# Reshaping a nanobody against tubulin-specific chaperone A

The target, tubulin-specific chaperone A from Russulaceae: MSDSAATRRQLKIKAGVVKRYQKELALYRTEVVENERKLRSFTDTAASTNEGESWDVRNAASLVRESENMVRDTTTRLERAAGELEDLLKSAKRNAELEQDPQLRNAETVLAAVSSA

The starting nanobody: QVKLEESGGGSVQTGGSLRLTCAASGRIFGLYVMGWFRQAPGKEREFVSGISWGDGSTGYADSVKGRFTISRDNAKNTVDLQMNSLKPEDTAIYYCAALVVGDIRRDPSSYDYWGQGTQVTVSS

This is the structural model for those sequences.
């Protein structure tokens, strides 16, 4: 396998990892928002009935924490993956055989989407 | 991991202005909620201002509203705090903080990353 072919394959793989984490991050951020809405709703209900913390409030709080942890983990993974892709992209741009390669352009597009978020 | 470094602190007279800058490392800075906190001698660290990710909504402590303005530059990975009409009670160490998830939080314990702080001193 040529050095250019290996680089092309790695560009595809690393770009895919970045795209997957970016999609997962968006999903988990949506989950945090929804779980926070539920927690606020149950908390308001418990306060209006002058009751102690209910099962629903504790369960909703746990879901918020779980989804927040997923966001933190996925953010760390996305940052690492994007850095690895950018380093590879910089190296690949020095290779004339890859100048017009579709995988090089795809990597640029993927990184631009992460940086603009 | 995000590393935060504050700059722009110093000494000014009452009524003066300072601009603090927080430089952040990392590739996805635009996804973090950023906050400024301050700690005066003998007091607990308190919220000053915050700016959300995404649309950049802002929040301010009542004591600084109308005098301080927070802004961010996602291309430069910086968050600035423009401080106008400074008062002696604004004297404190100012800290930059980053929060990975949620909305602007006023509780320091909610924030994931912290800078080392920069001193602001306002003389009478």
């Amino acid at each position: 396998m040529s050095d250019s072919a290996a680089t092309r394959r790695q560009l595809k793989i690393k770009a895919g990892v970045v795209k997957r984490y970016q999609k997962e991050l968006a999903l988990y951020r949506t989950e945090v928002v929804e779980n926070e809405r539920k927690l606020r709703s149950f908390t308001d209900t418990a306060a209006s009935t002058n009751e102690g913390e209910s099962w629903d409030v504790r369960n909703a709080a746990s879901l918020v924490r779980e989804s927040e942890n997923m966001v933190r983990d996925t953010t760390t993974r996305l940052e690492r993956a994007a850095g690895e892709l950018e380093d590879l992209l910089k190296s690949a741009k020095r290779n004339a055989e890859l100048e017009q390669d579709p995988q090089l352009r795809n990597a640029e597009t993927v990184l631009a989407a992460v940086s603009s978020a | 991991q995000v590393k935060l470094e504050e700059s722009g602190g110093g000494s000014v007279q009452t009524g003066g202005s300072l601009r603090l800058t927080c430089a952040a490392s990392g590739r996805i800075f635009g996804l973090y909620v950023m906050g400024w906190f301050r700690q005066a001698p003998g007091k607990e660290r308190e919220f000053v201002s915050g700016i959300s990710w995404g649309d950049g909504s802002t929040g301010y402590a009542d004591s600084v509203k109308g005098r301080f303005t927070i802004s961010r530059d996602n291309a430069k990975n910086t968050v600035d705090l423009q401080m106008n009409s400074l008062k002696p009670e604004d004297t404190a160490i100012y800290y930059c903080a980053a929060l990975v998830v949620g909305d602007i939080r006023r509780d320091p314990s909610s924030y994931d990353y912290w800078g080392q702080g920069t001193q602001v001193t306002v003389s009478s």

The site is mostly helical, mixing charged target residues (R29, R72, E79, E86) with nonpolar ones (V32, V71, L78, V114). The nanobody reaches it mainly through its CDR1 and CDR3 loops.

Numbering runs sequentially along each chain, and residues belong to the binder unless marked as the target's. Each mutant is made from, and compared with, the template, meaning the best design so far. All structures and outcomes here are a structural model's predictions, unverified by experiment.

## I to T at position 28, R to P at position 106

I28 in CDR1 nestles against target T75, L78, E79 and V114, while R106 has no lasting partner. Is this mutant affinity-enhancing, affinity-reducing or neutral?

Neutral, by prediction, so the template stays. T28 gives up target V114 but hydrogen-bonds to target E79 through both backbone and side chain, while Y32 and V100 each lose a hydrogen bond. Gains and losses may cancel.

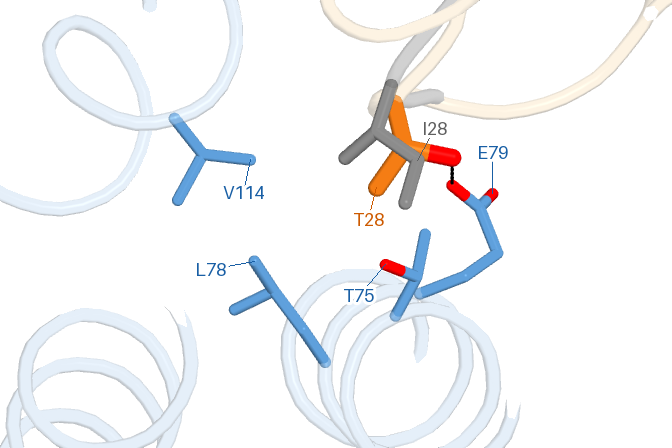
I to T at position 28, with the old side chain gray, the new one orange and target T75, L78, E79 and V114 blue. Each close-up shows one of several predicted models, with close polar atoms joined by dashes; the discussion ignores those that don't recur across predictions.

## I to L at position 28, G to E at position 102, S to G at position 110

I28 lies against target L78 and V114. In CDR3, G102 has no regular contact and S110 grazes target R72. Are these substitutions favourable for binding?

No, they are predicted to be unfavourable. The mutant has no reliable placement, so contacts cannot explain the loss. Moving a glycine within CDR3 may alter the loop's shape.

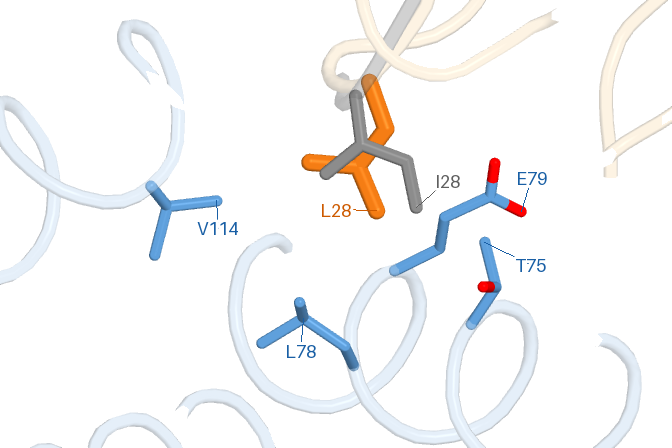
I to L at position 28, beside target T75, L78, E79 and V114.

## G to Q at position 26, R to G at position 27, Y to G at position 32

G26 has no settled partner, R27 forms a salt bridge with target E86, and Y32 touches target T75 and hydrogen-bonds to target E79. Do these substitutions make the binder stickier?

No, it is modelled as less sticky, with an uncertain position. Removing the tyrosine ring and adding flexibility could both loosen CDR1.

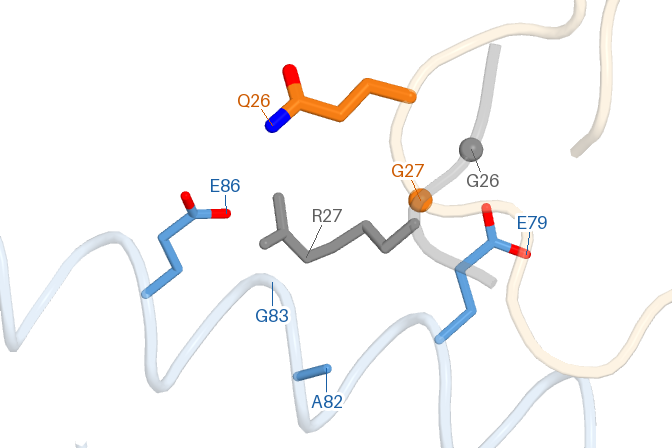
R to G at position 27 and G to Q at position 26, overlaid on the template's pose near target E79, A82 and E86.

## R to K at position 27, V to E at position 101

R27 contacts target A82 and E86, while V101 sits among target V32, E68, V71 and R72. Would this mutant bind any differently from the template?

Yes, it is expected to bind more weakly, and no dependable arrangement emerges. Lysine keeps the positive charge, so the likelier cause is glutamate, which would face nonpolar groups and the like charge of target E68.

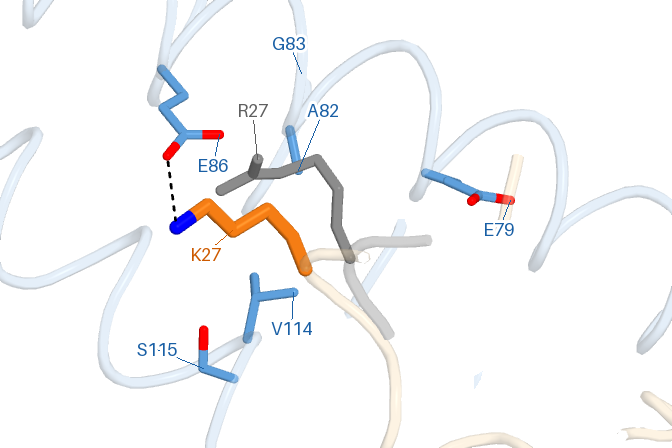
R to K at position 27, near target E79, A82 and E86.

## V to P at position 33, V to L at position 101, S to A at position 110

V33 makes no persistent contact, V101 rests against target V32 and V71, and S110 brushes target R72. Does affinity rise, fall or hold?

Predicted affinity falls, leaving no trustworthy contacts to inspect. Proline might distort the end of CDR1, or leucine might fit poorly where the smaller valine sits.

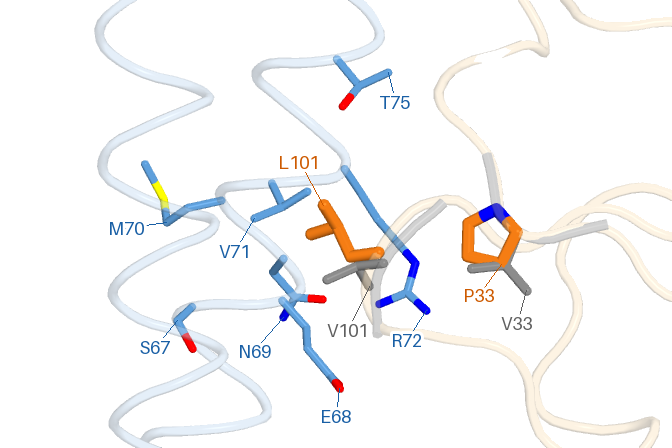
V to L at position 101 and V to P at position 33, overlaid on the template's pose near target E68, V71 and R72.

## G to S at position 26, D to N at position 112

G26 lacks a stable contact, whereas D112 forms a salt bridge with target R72. Could this be a favourable change?

It is computed to be neither favourable nor harmful, and is not kept. N112 only skims target R72, and V101 leaves target V32. However, S26 hydrogen-bonds to target E79 and R105 gains salt bridges with target E36 and E68, which may compensate.

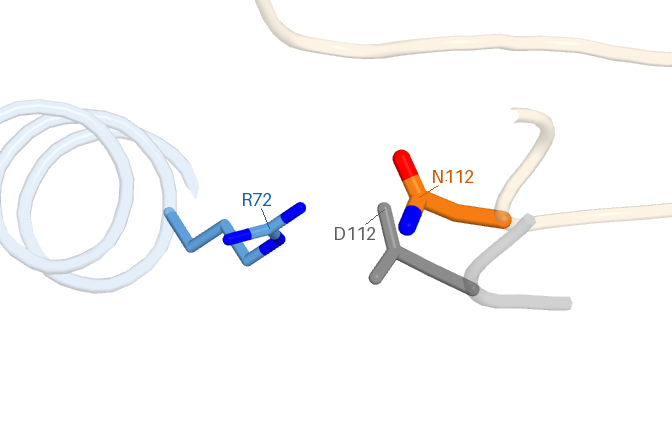
D to N at position 112, beside target R72.

## R to N at position 27, V to N at position 100

R27 pairs with target E86. V100 leans on target R72 and T75, and its backbone hydrogen-bonds to target R29. Do two asparagines make the binder stickier?

No, the prediction is less sticky, without a well-defined complex. A polar amide may be a poor replacement for the nonpolar surface of V100, though neither substitution is tested alone.

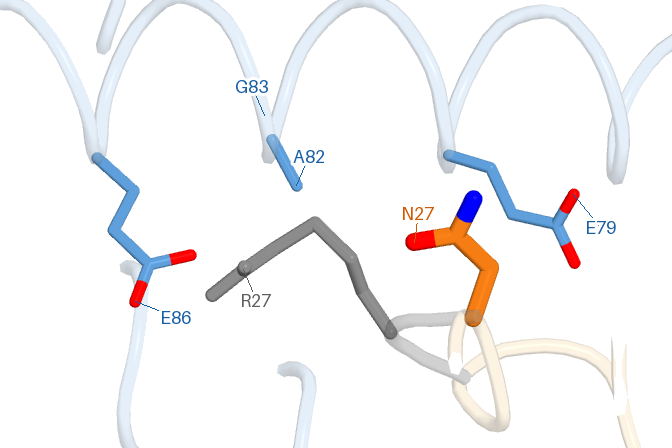
R to N at position 27, near target E79, A82 and E86.

## G to N at position 102, D to F at position 112

G102 has no consistent partner, and D112 pairs with target R72. Would binding differ from the template's?

Yes, it is predicted to weaken, and the binder's placement becomes doubtful. Asparagine at 112 also loses the salt bridge without a net penalty, so phenylalanine's bulk or the loss of glycine's flexibility may matter here.

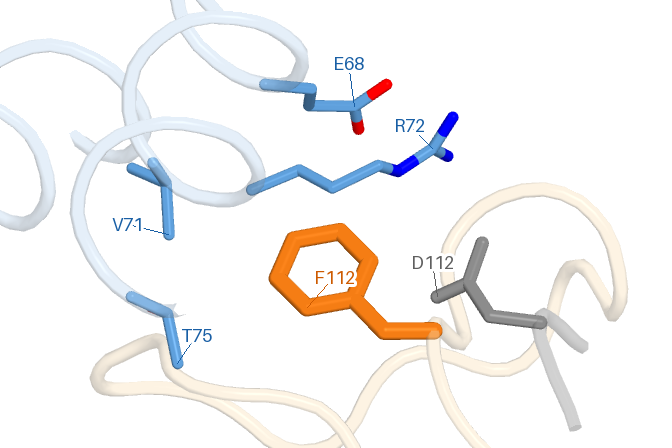
D to F at position 112, near target E68, V71, R72 and T75.

## G to D at position 26, I to V at position 28, Y to M at position 32

G26 makes no sustained contact, while I28 and Y32 both engage target T75 and E79. Is this combination affinity-enhancing, affinity-reducing or neutral?

Affinity-reducing in the model, with no clear binding geometry. Valine offers less packing surface, methionine lacks tyrosine's hydroxyl, and aspartate may repel target E79. Any of these could contribute.

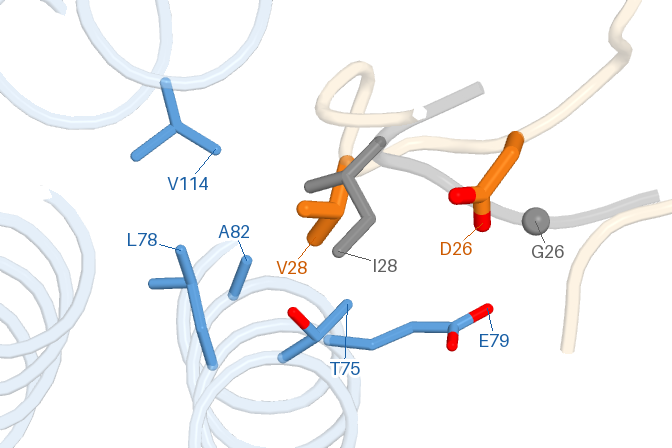
I to V at position 28 and G to D at position 26, near target T75, L78, E79 and V114.

## G to N at position 30, W to Q at position 53

G30 just reaches target A117, and W53 in CDR2 lies against target R29. Is this pair favourable for binding?

Yes, it is predicted to be favourable, and the mutant becomes the template. N30 settles against target S115 and A117, while Q53 only brushes target R29. I28 gains a backbone hydrogen bond to target E79, and R105 a salt bridge with target E36. Asparagine plausibly gives CDR1 a hold on the target's C-terminal end, although either substitution could be responsible.

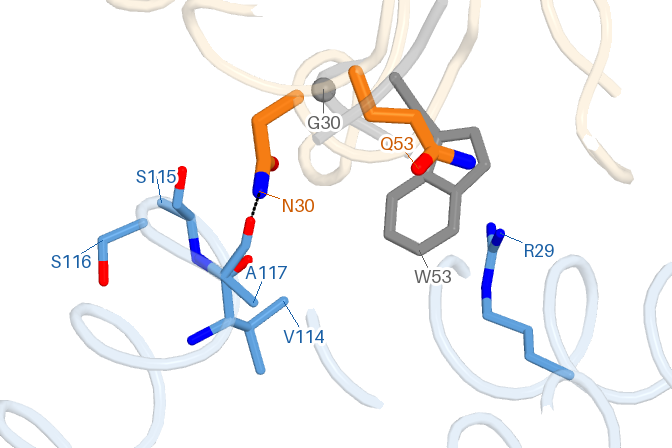
G to N at position 30 and W to Q at position 53, with target R29, S115 and A117.

## I to Q at position 28, L to V at position 31, V to D at position 100

I28 covers target L78 and V114. The backbones of L31 and V100 hydrogen-bond to target R29, and V100 also touches target R72. Is this mutant stickier?

No, it is modelled as far less sticky and cannot be placed with confidence. Putting polar or charged groups at two nonpolar contact points is a likely cause.

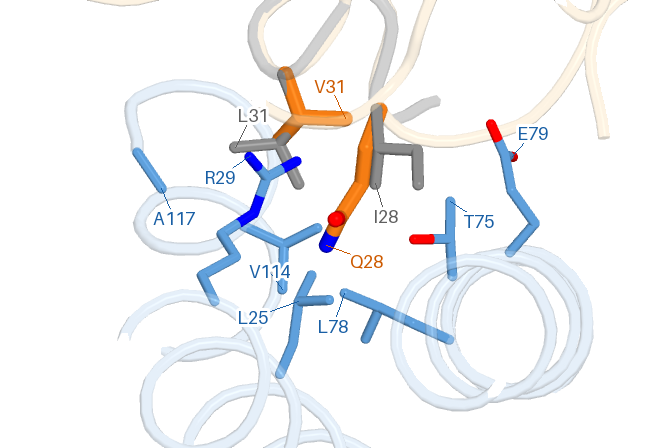
I to Q at position 28 and L to V at position 31, overlaid on the template's pose near target L25, R29, L78 and V114.

## N to T at position 30, V to L at position 101

N30 meets target S115 and A117, and V101 meets target V32, E68 and V71. Would these modest substitutions alter binding?

Yes, weaker binding is expected. T30 merely grazes the target's tail, L101 packs only against target E68, and I28 loses its backbone hydrogen bond. Side-chain shape seems to matter at one or both positions, even when polarity is preserved.

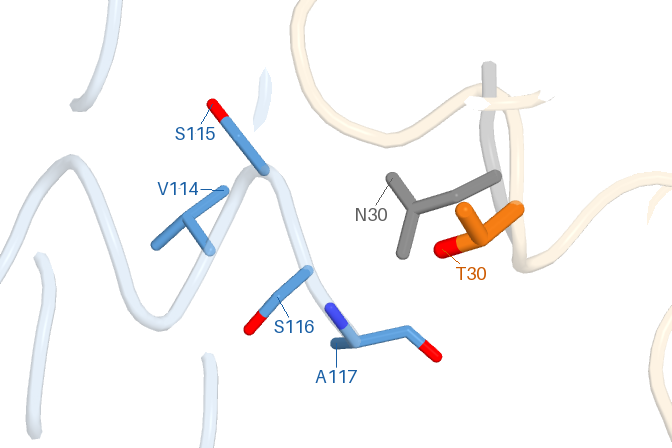
N to T at position 30, beside target V114, S115, S116 and A117.

## R to T at position 27, L to D at position 31

R27 now hydrogen-bonds to target E79 and S115 as well as contacting target A82 and E86. L31 holds target R29 through its backbone. Does this pair enhance affinity, reduce it or leave it alone?

It sharply reduces predicted affinity, and no credible interface remains to explain why. One possibility is that aspartate brings a charge where leucine's nonpolar bulk supports the loop.

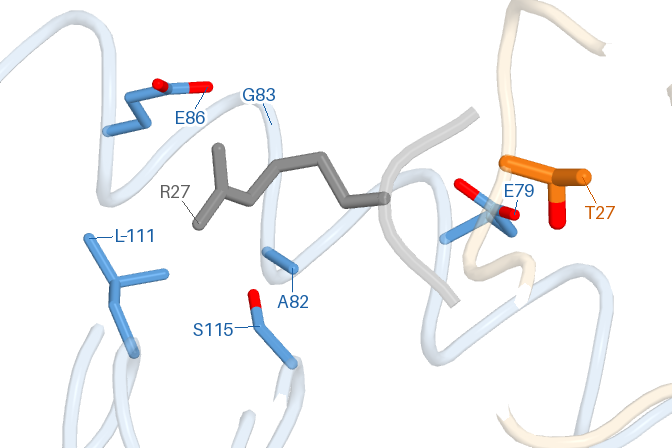
R to T at position 27, overlaid on the template's pose near target E79, A82, E86 and S115.

## R to P at position 27, V to I at position 33

R27 has its salt bridge to target E86 and contacts with target E79, A82 and S115, while V33 has no regular partner. Is this a favourable change?

Yes, it is computed to be favourable, and both substitutions join the template. P27 rests on target A82 and makes a backbone hydrogen bond to target S115, while I33 stays off the target. V2 gains a backbone hydrogen bond to target E79, but I28 and V100 lose theirs, and the salt bridge disappears. These contacts do not explain the gain, which might reflect a stiffer or better-packed CDR1.

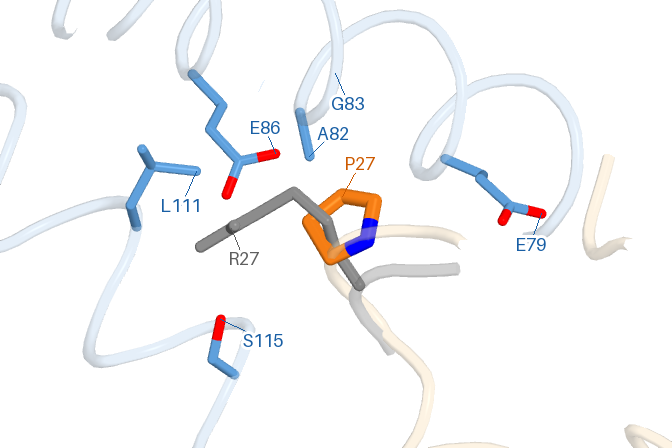
R to P at position 27, near target A82, E86 and S115.

## P to L at position 27, P to A at position 108, S to A at position 110

P27 contacts target A82 and S115, while neither P108 nor S110 consistently reaches the target. Do these substitutions make the binder stickier?

Yes, stickier by prediction, and this mutant becomes the template. L27 and A110 only skim target E79 and R72, respectively. However, I28 replaces V2 in hydrogen-bonding to target E79, L31 meets target L25, and Y32 gains packing against target T75. The benefit is probably indirect, through better seating of the loops.

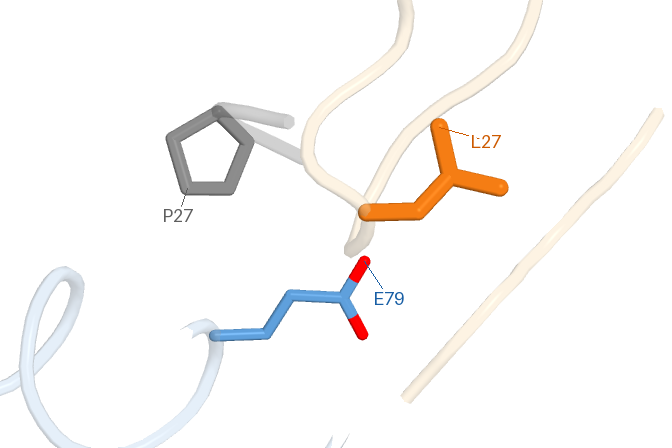
P to L at position 27 near target E79, with the old binder overlaid on the new pose.

## Y to F at position 32, V to A at position 100, Y to G at position 113

Y32 lies against target T75 and E79, hydrogen-bonding to the latter. V100 engages target R29, R72 and T75, and Y113 brushes target T76. Would this mutant bind any differently?

Yes, it is predicted to bind far more weakly. F32 keeps the packing but loses the hydrogen bond, A100 only grazes target R29 and V71, and G113 has no lasting contact. Trimming the hydroxyl and valine's branches probably weakens both loops' grip, though losing Y113 may also count.

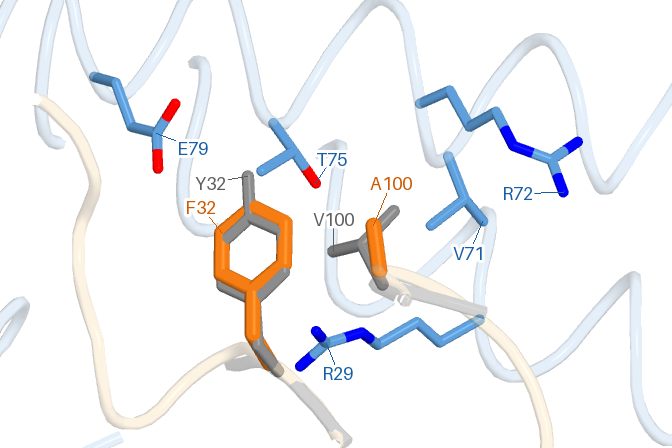
V to A at position 100 and Y to F at position 32, with target R29, R72, T75 and E79.

## What this target wants from a binder

The best design overall: QVKLEESGGGSVQTGGSLRLTCAASGLIFNLYIMGWFRQAPGKEREFVSGISQGDGSTGYADSVKGRFTISRDNAKNTVDLQMNSLKPEDTAIYYCAALVVGDIRRDASAYDYWGQGTQVTVSS

It carries R to L at position 27, G to N at position 30, V to I at position 33, W to Q at position 53, P to A at position 108 and S to A at position 110. Its predicted binding is far better than the starting nanobody's, with moderate confidence in the interface.

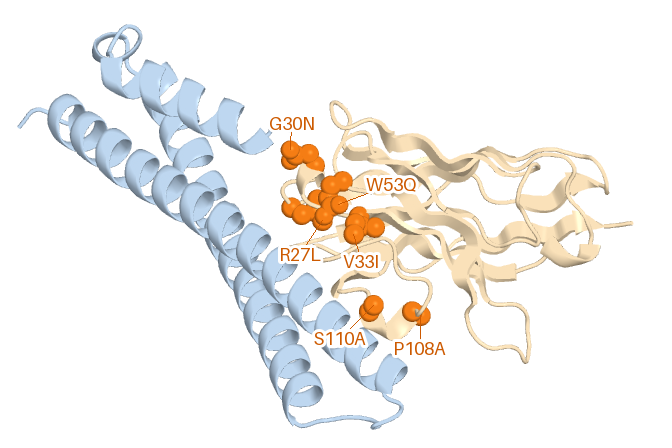
The final complex, with the target pale blue, the binder pale orange and the changed side chains as orange spheres.

In CDR1, the predictions favour nonpolar I28 against target L78 and V114, although threonine is tolerated in one mutant. They also favour an amide at position 30 beside target S115, leucine at 31 against target L25, and tyrosine at 32, with its ring on target T75 and its hydroxyl available to target E79.

In CDR3, they favour compact, branched valines, with V100 against target R72 and T75 and V101 against target V32, E68 and V71. The backbones of L31 and V100 hold target R29. D112 pairs with target R72, though one mutant with asparagine there fares about equally. Position 27 needs no positive charge.

The predictions argue against polar or charged residues at 31, 100 and 101, shrinking V100, enlarging V101 and replacing Y32. Because every mutant combines substitutions, these preferences remain inferences about the individual positions.